Shaping a helical minibinder against TusB

How can a binder cover a water-shy patch of protein while accommodating the charges and backbone groups beside it? This site on sulfurtransferase complex subunit TusB, from a Candidatus Bathyarchaeota archaeon, poses that problem to a 91-residue minibinder.

Target sequence: MLIILSKSPFVGDYASIFDMALRAVQKGEKVGVLHIHDSCTALTSDEYSKKLVDAGLNVYALKADCEARGLLKKIKKEVKIVDYQDWVKLVMDEYDRIVSWT

Starting binder: MSSEEIENLKEEVGEFVRELKELFDKVIELAEEEGDEELVEKLSVIFYFGADLIYDKAKKEYYYSDVSLDDIKEIASAFYQAFERAYKKYQ

Predicted complex (target, then binder):
């Protein structure tokens, strides 16, 4: 399951998203969270990023949105920075189902 | 940026979205005929979400007169290649 997160998790219903992701991981599903737009700002938080990684989630951020916000050097090494072609491969090839959380 | 450059950007963005929509419509029809519901979902996510990204980029570049076609072309090219690959799968 690839979750596409566009709103900052600090503004939206983050708890519901995280619970859904954890339940899928507990069932043995591959789970990723792709951060785009303003959600990329959450990835400068060590607490937020560590919580996702420790839960067994693959953590992605769209390069263009991170660059636009000056975040690239502030994001943790565990976060996978992806360009637009990498994002298409994630959706098409690497995950079985996609959940958009706007 | 000149008025001519702005009009050329609008035309190029419009062309990329139109071409992407045409390919999307063809591939969705084929995927539905084949009963490939997973592919229908993935292509729909790519198209509608990609169109929103292209629109957001074009809006920002247009209003601030600091236009970079490279990002918009890169987005459209990546999605166009994905749709074209999916179309060939079912020809």
């Amino acid at each position: 399951m690839l979750i596409i997160l566009s709103k900052s998790p600090f503004v939206g219903d983050y708890a519901s998203i995280f619970d859904m992701a954890l339940r899928a991981v507990q069932k043995g599903e591959k789970v990723g969270v792709l951060h785009i737009h303003d959600s990329c700002t959450a990835l400068t938080s060590d607490e937020y990023s560590k919580k996702l990684v420790d839960a067994g989630l693959n953590v992605y951020a769209l390069k263009a949105d991170c660059e636009a916000r000056g975040l690239l050097k502030k994001i943790k090494k565990e976060v996978k920075i992806v360009d637009y072609q990498d994002w298409v491969k994630l959706v098409m090839d690497e995950y079985d189902r996609i959940v958009s959380w706007t | 940026m000149s008025s001519e450059e702005i009009e050329n950007l609008k035309e190029e963005v419009g062309e990329f979205v139109r071409e992407l929509k045409e390919l999307f419509d063809k591939v969705i029809e084929l995927a539905e005929e084949e009963g490939d519901e997973e592919l229908v979902e993935k292509l729909s996510v790519i198209f509608y979400f990609g169109a929103d990204l292209i629109y957001d980029k074009a809006k920002k570049e247009y209003y601030y007169s600091d236009v970079s076609l490279d990002d918009i072309k890169e987005i459209a090219s990546a999605f166009y290649q994905a749709f074209e690959r999916a179309y060939k799968k079912y020809q």

All structures and outcomes here are computed predictions that have not been checked by measurement. Each mutant is made from and compared with the reference, the best design so far. Mutations are always in the binder.

Mutant 1. Q: Would K60R likely compromise the binder's hold on the target? A: Unlikely; the predicted hold stays about the same. Lysine and arginine at this helix 2 position both put a positive charge near target R69, so any repulsion presumably remains. The starting design stays the reference.

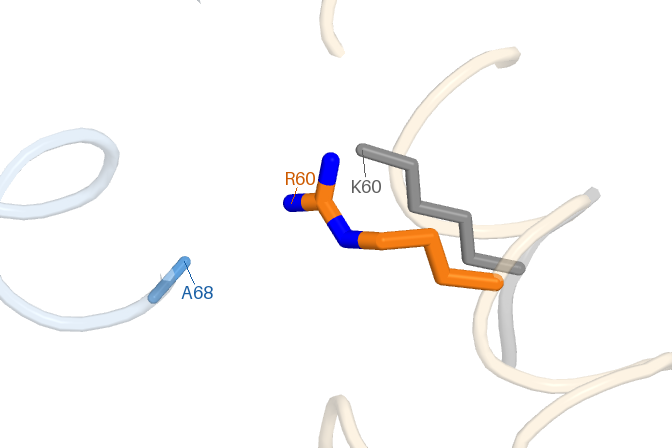
K60R near target A68, with the old side chain gray, the new one orange and target residues blue. Only one of the repeated predictions is pictured each time, with dashes for its possible hydrogen bonds; some don't hold up in repeat predictions, and the text doesn't count them.

Mutant 2. Q: Does D52I/R85H make the association less stable? A: Yes, the modelled association is less stable, and neither mutation is kept. In the reference, binder D52 on helix 2 grazes target H37, while binder R85 on helix 3 forms a salt bridge with target D93. The mutant cannot be placed reliably. A shorter, mostly neutral histidine could forfeit the bridge, though either mutation may be responsible.

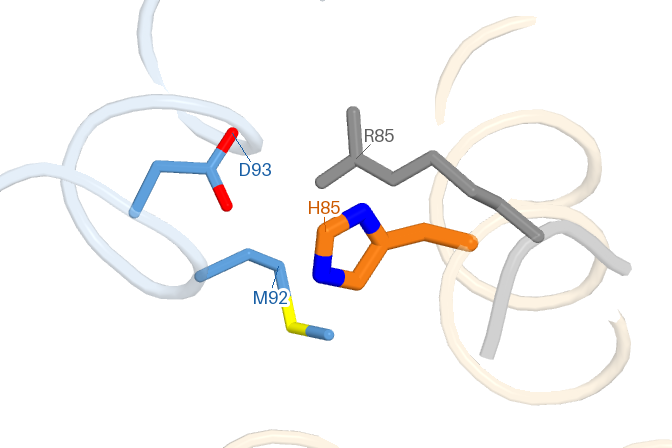
R85H with target M92 and D93.

Mutant 3. Q: If we make L39E/L43K, do we lose affinity? A: Yes, predicted affinity falls, so the reference stands. Both helix 2 leucines meet target M92, L43 closely and L39 only faintly. The mutant's binding position is uncertain, but two charged groups are plausibly poor company for a nonpolar methionine.

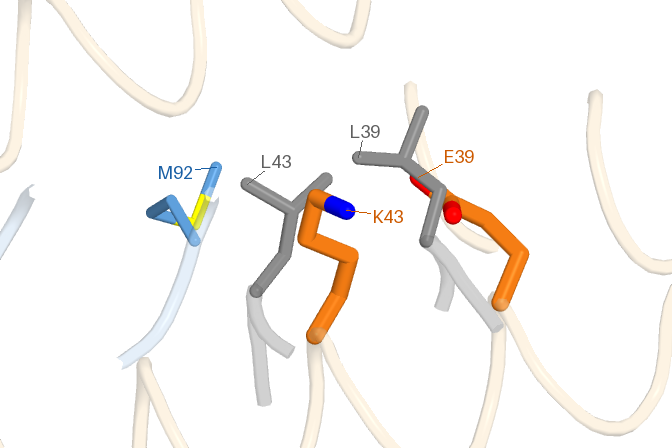
L39E/L43K with target M92.

Mutant 4. Q: Judge E38K/F49I: does binding drop? A: No, predicted binding climbs. On helix 2, E38 puts a negative charge near target D96, whereas lysine hydrogen-bonds to that residue's backbone. Isoleucine at 49 keeps phenylalanine's contacts with target I4 and W87 but gives up I36. Relief of repulsion may explain the gain, although the mutations are not tested separately. This mutant becomes the reference.

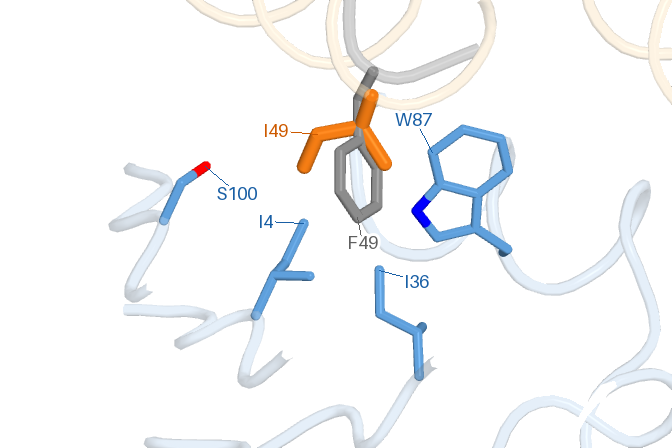
F49I among target I4, I36, W87 and S100.

Mutant 5. Q: Is I49E/E74Y likely to strengthen binding? A: No, it is predicted to weaken it. Glutamate at 49 retains target W87 and hydrogen-bonds to target S100, but loses target I4. On helix 3, position 74 rests against target Y84 before and after. Stripping water from a carboxylate at 49 may cost more than the bond repays, though the tyrosine could also contribute. Neither is kept.

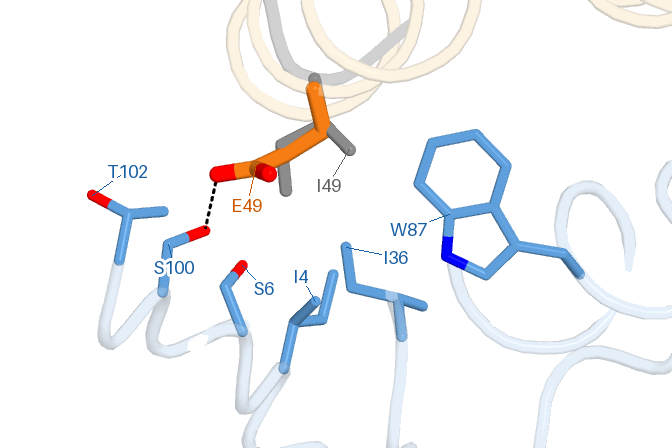
I49E among target I4, S6, I36, W87, S100 and T102.

Mutant 6. Q: Gain, loss or no change from K38M/K42L? A: A large predicted loss, and both are discarded. Binder K38 bonds to the backbone of target D96. Binder K42, also on helix 2, hydrogen-bonds to the target backbone at V91, M92 and Y95 while lying against V91 and M92. No dependable complex emerges, perhaps because neither new side chain can donate such bonds.

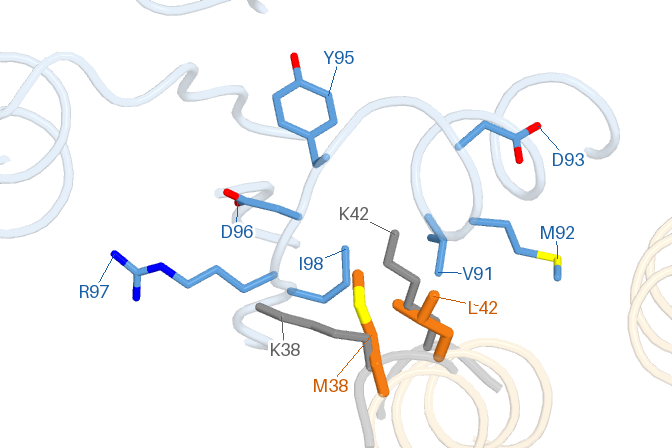
K38M/K42L with target V91, M92, Y95, D96 and their neighbours.

Mutant 7. Q: Would L43R/I46V likely compromise the binder's hold? A: Yes, the predicted hold is far weaker, and the reference is unchanged. On its helix 2, L43 touches target M92, and I46 covers target V88, V91 and M92. The mutant has no reliable placement. Adding charge and trimming a side chain could each spoil this nonpolar fit.

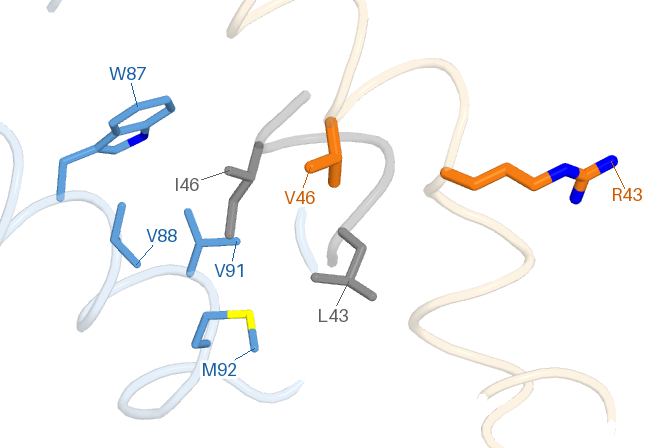
L43R/I46V laid onto the reference pose, with target W87, V88, V91 and M92.

Mutant 8. Q: Does I49H make the association less stable? A: No, computed stability is about the same. Histidine preserves the contacts with target I4 and W87 and adds a hydrogen bond to target S100, while binder D56 comes near the like-charged target D65. The bond may only offset this repulsion and the cost of burying a polar ring. The reference keeps isoleucine.

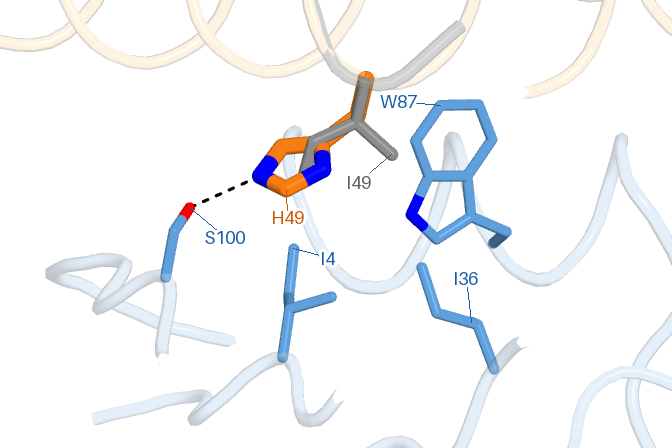
I49H among target I4, I36, W87 and S100.

Mutant 9. Q: If we make L53Q/D71L, do we lose affinity? A: No, we gain predicted affinity. On helix 2, L53 lies against target H37, L62 and W87; glutamine instead touches target L62 and Y84 and hydrogen-bonds to D65 and Y84. On helix 3, D71 only brushes target Y84, whereas leucine settles against it and target A64. Binder K57 also gains a salt bridge with target D65, and binder E41 a bond to the backbone of target I98. Better polar pairing and added packing may both help. Both mutations enter the reference.

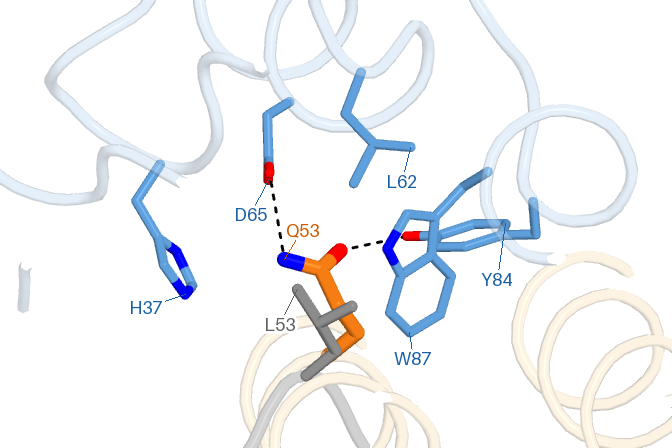
L53Q among target H37, L62, D65, Y84 and W87.

Mutant 10. Q: Judge Q53T/Q81T: does binding drop? A: Yes, predicted binding drops steeply. Threonine at 53 touches target H37 and lacks the bonds to target D65 and Y84, probably because it is too short. Position 81, on helix 3, skims target Q85 either way, making 53 the likelier, though unproven, cause. Neither mutation is retained.

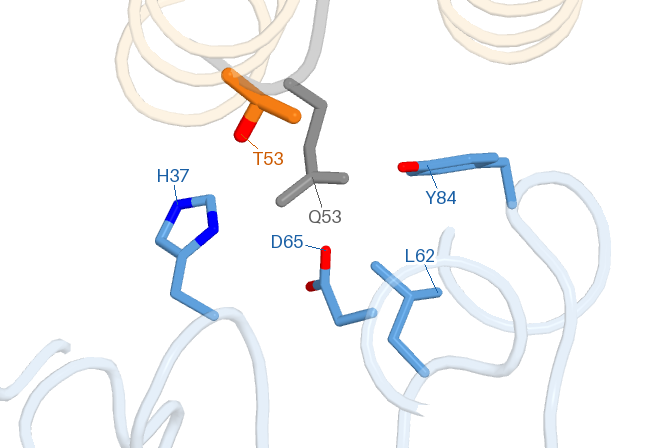
Q53T with target H37, L62, D65 and Y84.

Mutant 11. Q: Is I49H likely to strengthen binding in the current reference? A: Yes, it is predicted to. Histidine again keeps target I4 and W87 and bonds to target S100. This time binder Q53, F79 and A82 also gain contacts with target W87, Y84 and V88, respectively, and binder D56 is already near target D65. The mutation's value apparently depends on the setting that L53Q/D71L provides. H49 joins the reference.

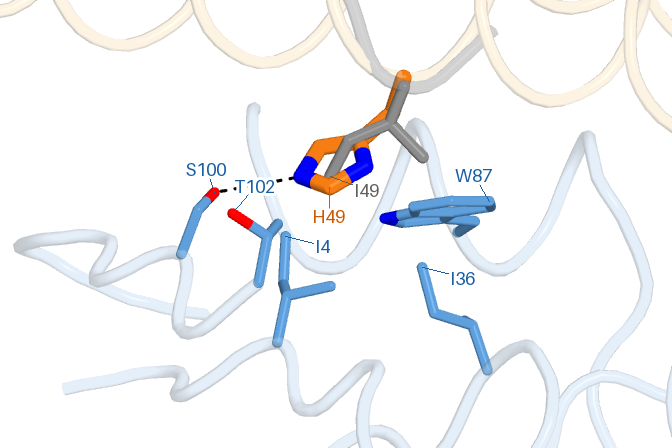
I49H among target I4, I36, W87, S100 and T102.

Mutant 12. Q: Gain, loss or no change from E33K? A: Essentially no predicted change. Neither side chain at this helix 1 position makes lasting contact with the target, which probably explains why reversing the charge matters little. The reference stands.

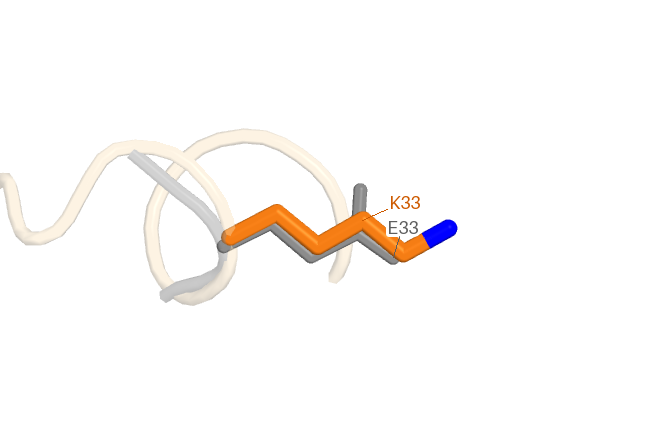
E33K, with no target residue near enough to draw.

Mutant 13. Q: Would K42L likely compromise the binder's hold? A: Yes, the modelled hold weakens greatly, so lysine stays. In the reference it lies along target V91 and M92 and bonds to the target backbone at V91 and Y95. With leucine, the complex cannot be modelled with confidence. This single mutation suggests that a hydrocarbon side chain cannot stand in for lysine's charged, hydrogen-bonding tip.

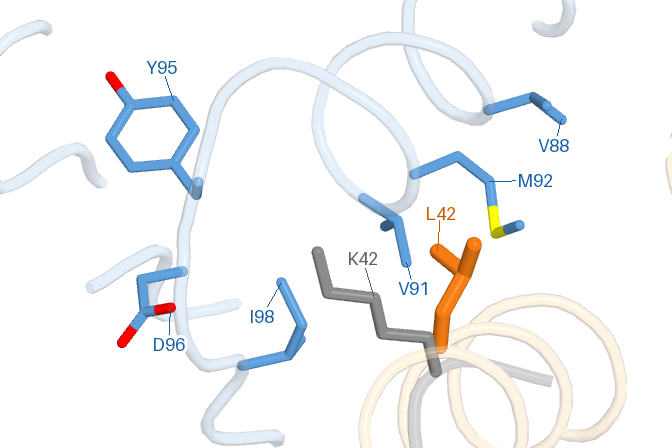
K42L laid onto the reference pose, with target V91, M92, Y95 and their neighbours.

Mutant 14. Q: Does F24Y make the association less stable? A: No, predicted stability is about the same. Neither ring on helix 1 steadily touches the target, so the added hydroxyl seems to offer the interface nothing. It is not adopted.

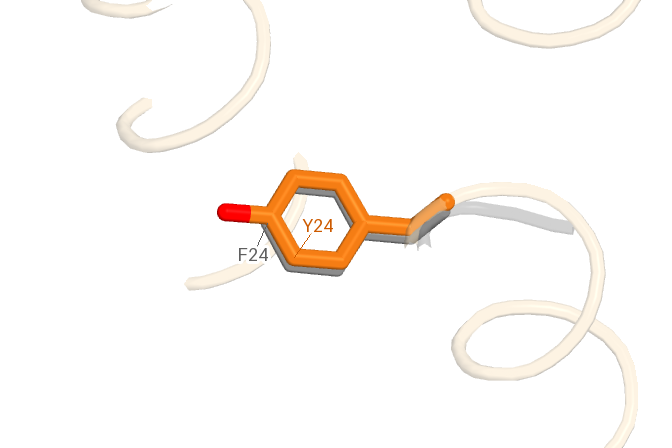
F24Y, with no target residue within drawing range.

Mutant 15. Q: If we make K38D/Q53Y, do we lose affinity? A: Yes, predicted affinity falls sharply. Tyrosine at 53 still bonds to target D65, but leans on target H37 and D65 in place of Y84 and W87. Position 38 hardly meets the target before or after, though aspartate brings negative charge toward target D96. Binder E41 and K42 lose their bonds to the target backbone at I98 and V91, respectively. Bulk, repulsion or both may shift helix 2. The reference is retained.

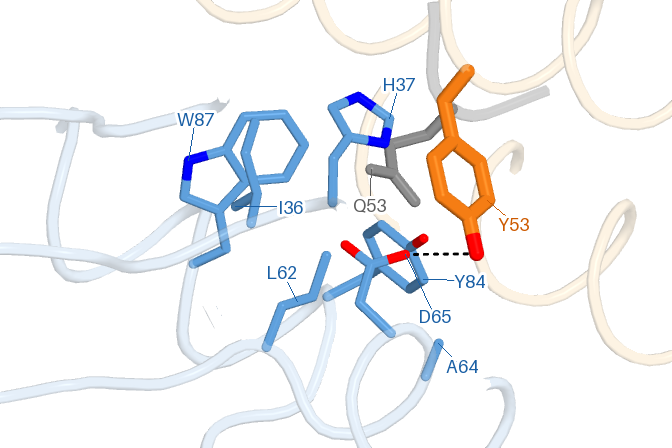
Q53Y with target H37, D65, Y84, W87 and their neighbours.

Mutant 16. Q: Judge K42F/L43W: does binding drop? A: Yes, predicted binding drops heavily, and neither is kept. No trustworthy arrangement is found for the mutant. Phenylalanine cannot reproduce the bonds from binder K42 to target V91 and Y95, and tryptophan may be too large for leucine's place against target M92.

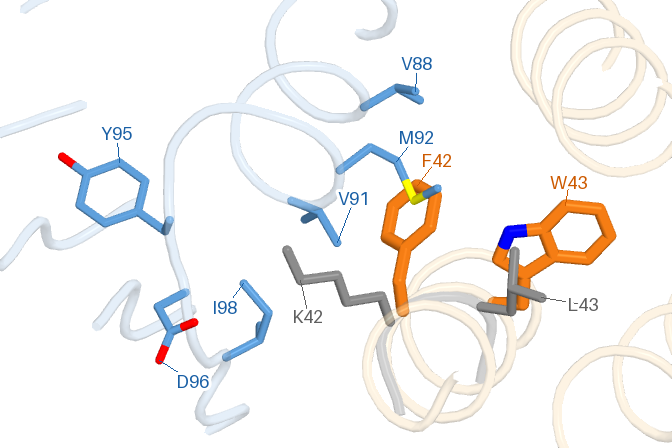
K42F/L43W laid onto the reference pose, with target V91, M92, Y95 and their neighbours.

The best design is mutant 11, which carries E38K/F49H/L53Q/D71L relative to the start. It is predicted to bind far better than the starting design, and its interface is modelled with confidence.

Final binder: MSSEEIENLKEEVGEFVRELKELFDKVIELAEEEGDEKLVEKLSVIFYHGADQIYDKAKKEYYYSDVSLDLIKEIASAFYQAFERAYKKYQ

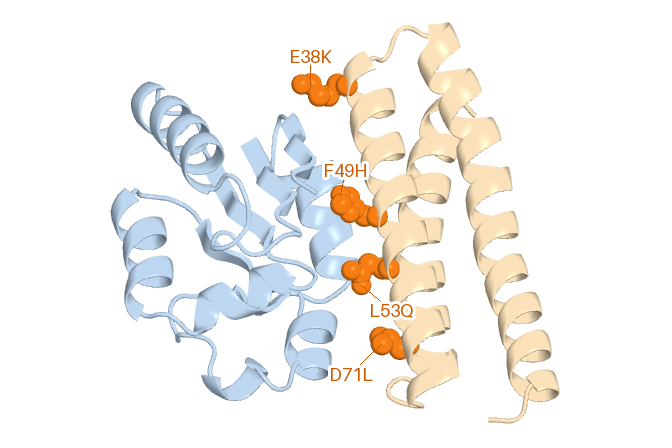
The final complex, with the target pale blue, the binder pale orange and side chains that differ from the start as orange spheres.

The predictions favor a nonpolar core bordered by well-placed hydrogen bonds. On binder helix 2, they favor lysine at 42 to engage the target backbone, and aliphatic L43, V45 and I46 to cover target V91, M92 and I98. Glutamine suits 53, where it reaches target D65 and Y84, although its gain comes jointly with D71L. In that setting histidine suits 49, touching target I4 and W87 while bonding to S100. On binder helix 3, nonpolar I75, A78, F79 and A82 cover the target helix from Y84 to V88. At the edges, binder K57 and R85 pair with target D65 and D93.

The predictions argue most directly against a nonpolar residue at binder position 42. Paired mutations also caution against charge or great bulk at 43, a smaller residue at 46, acids at 38 or 49, threonine or tyrosine at 53, and giving up arginine at 85.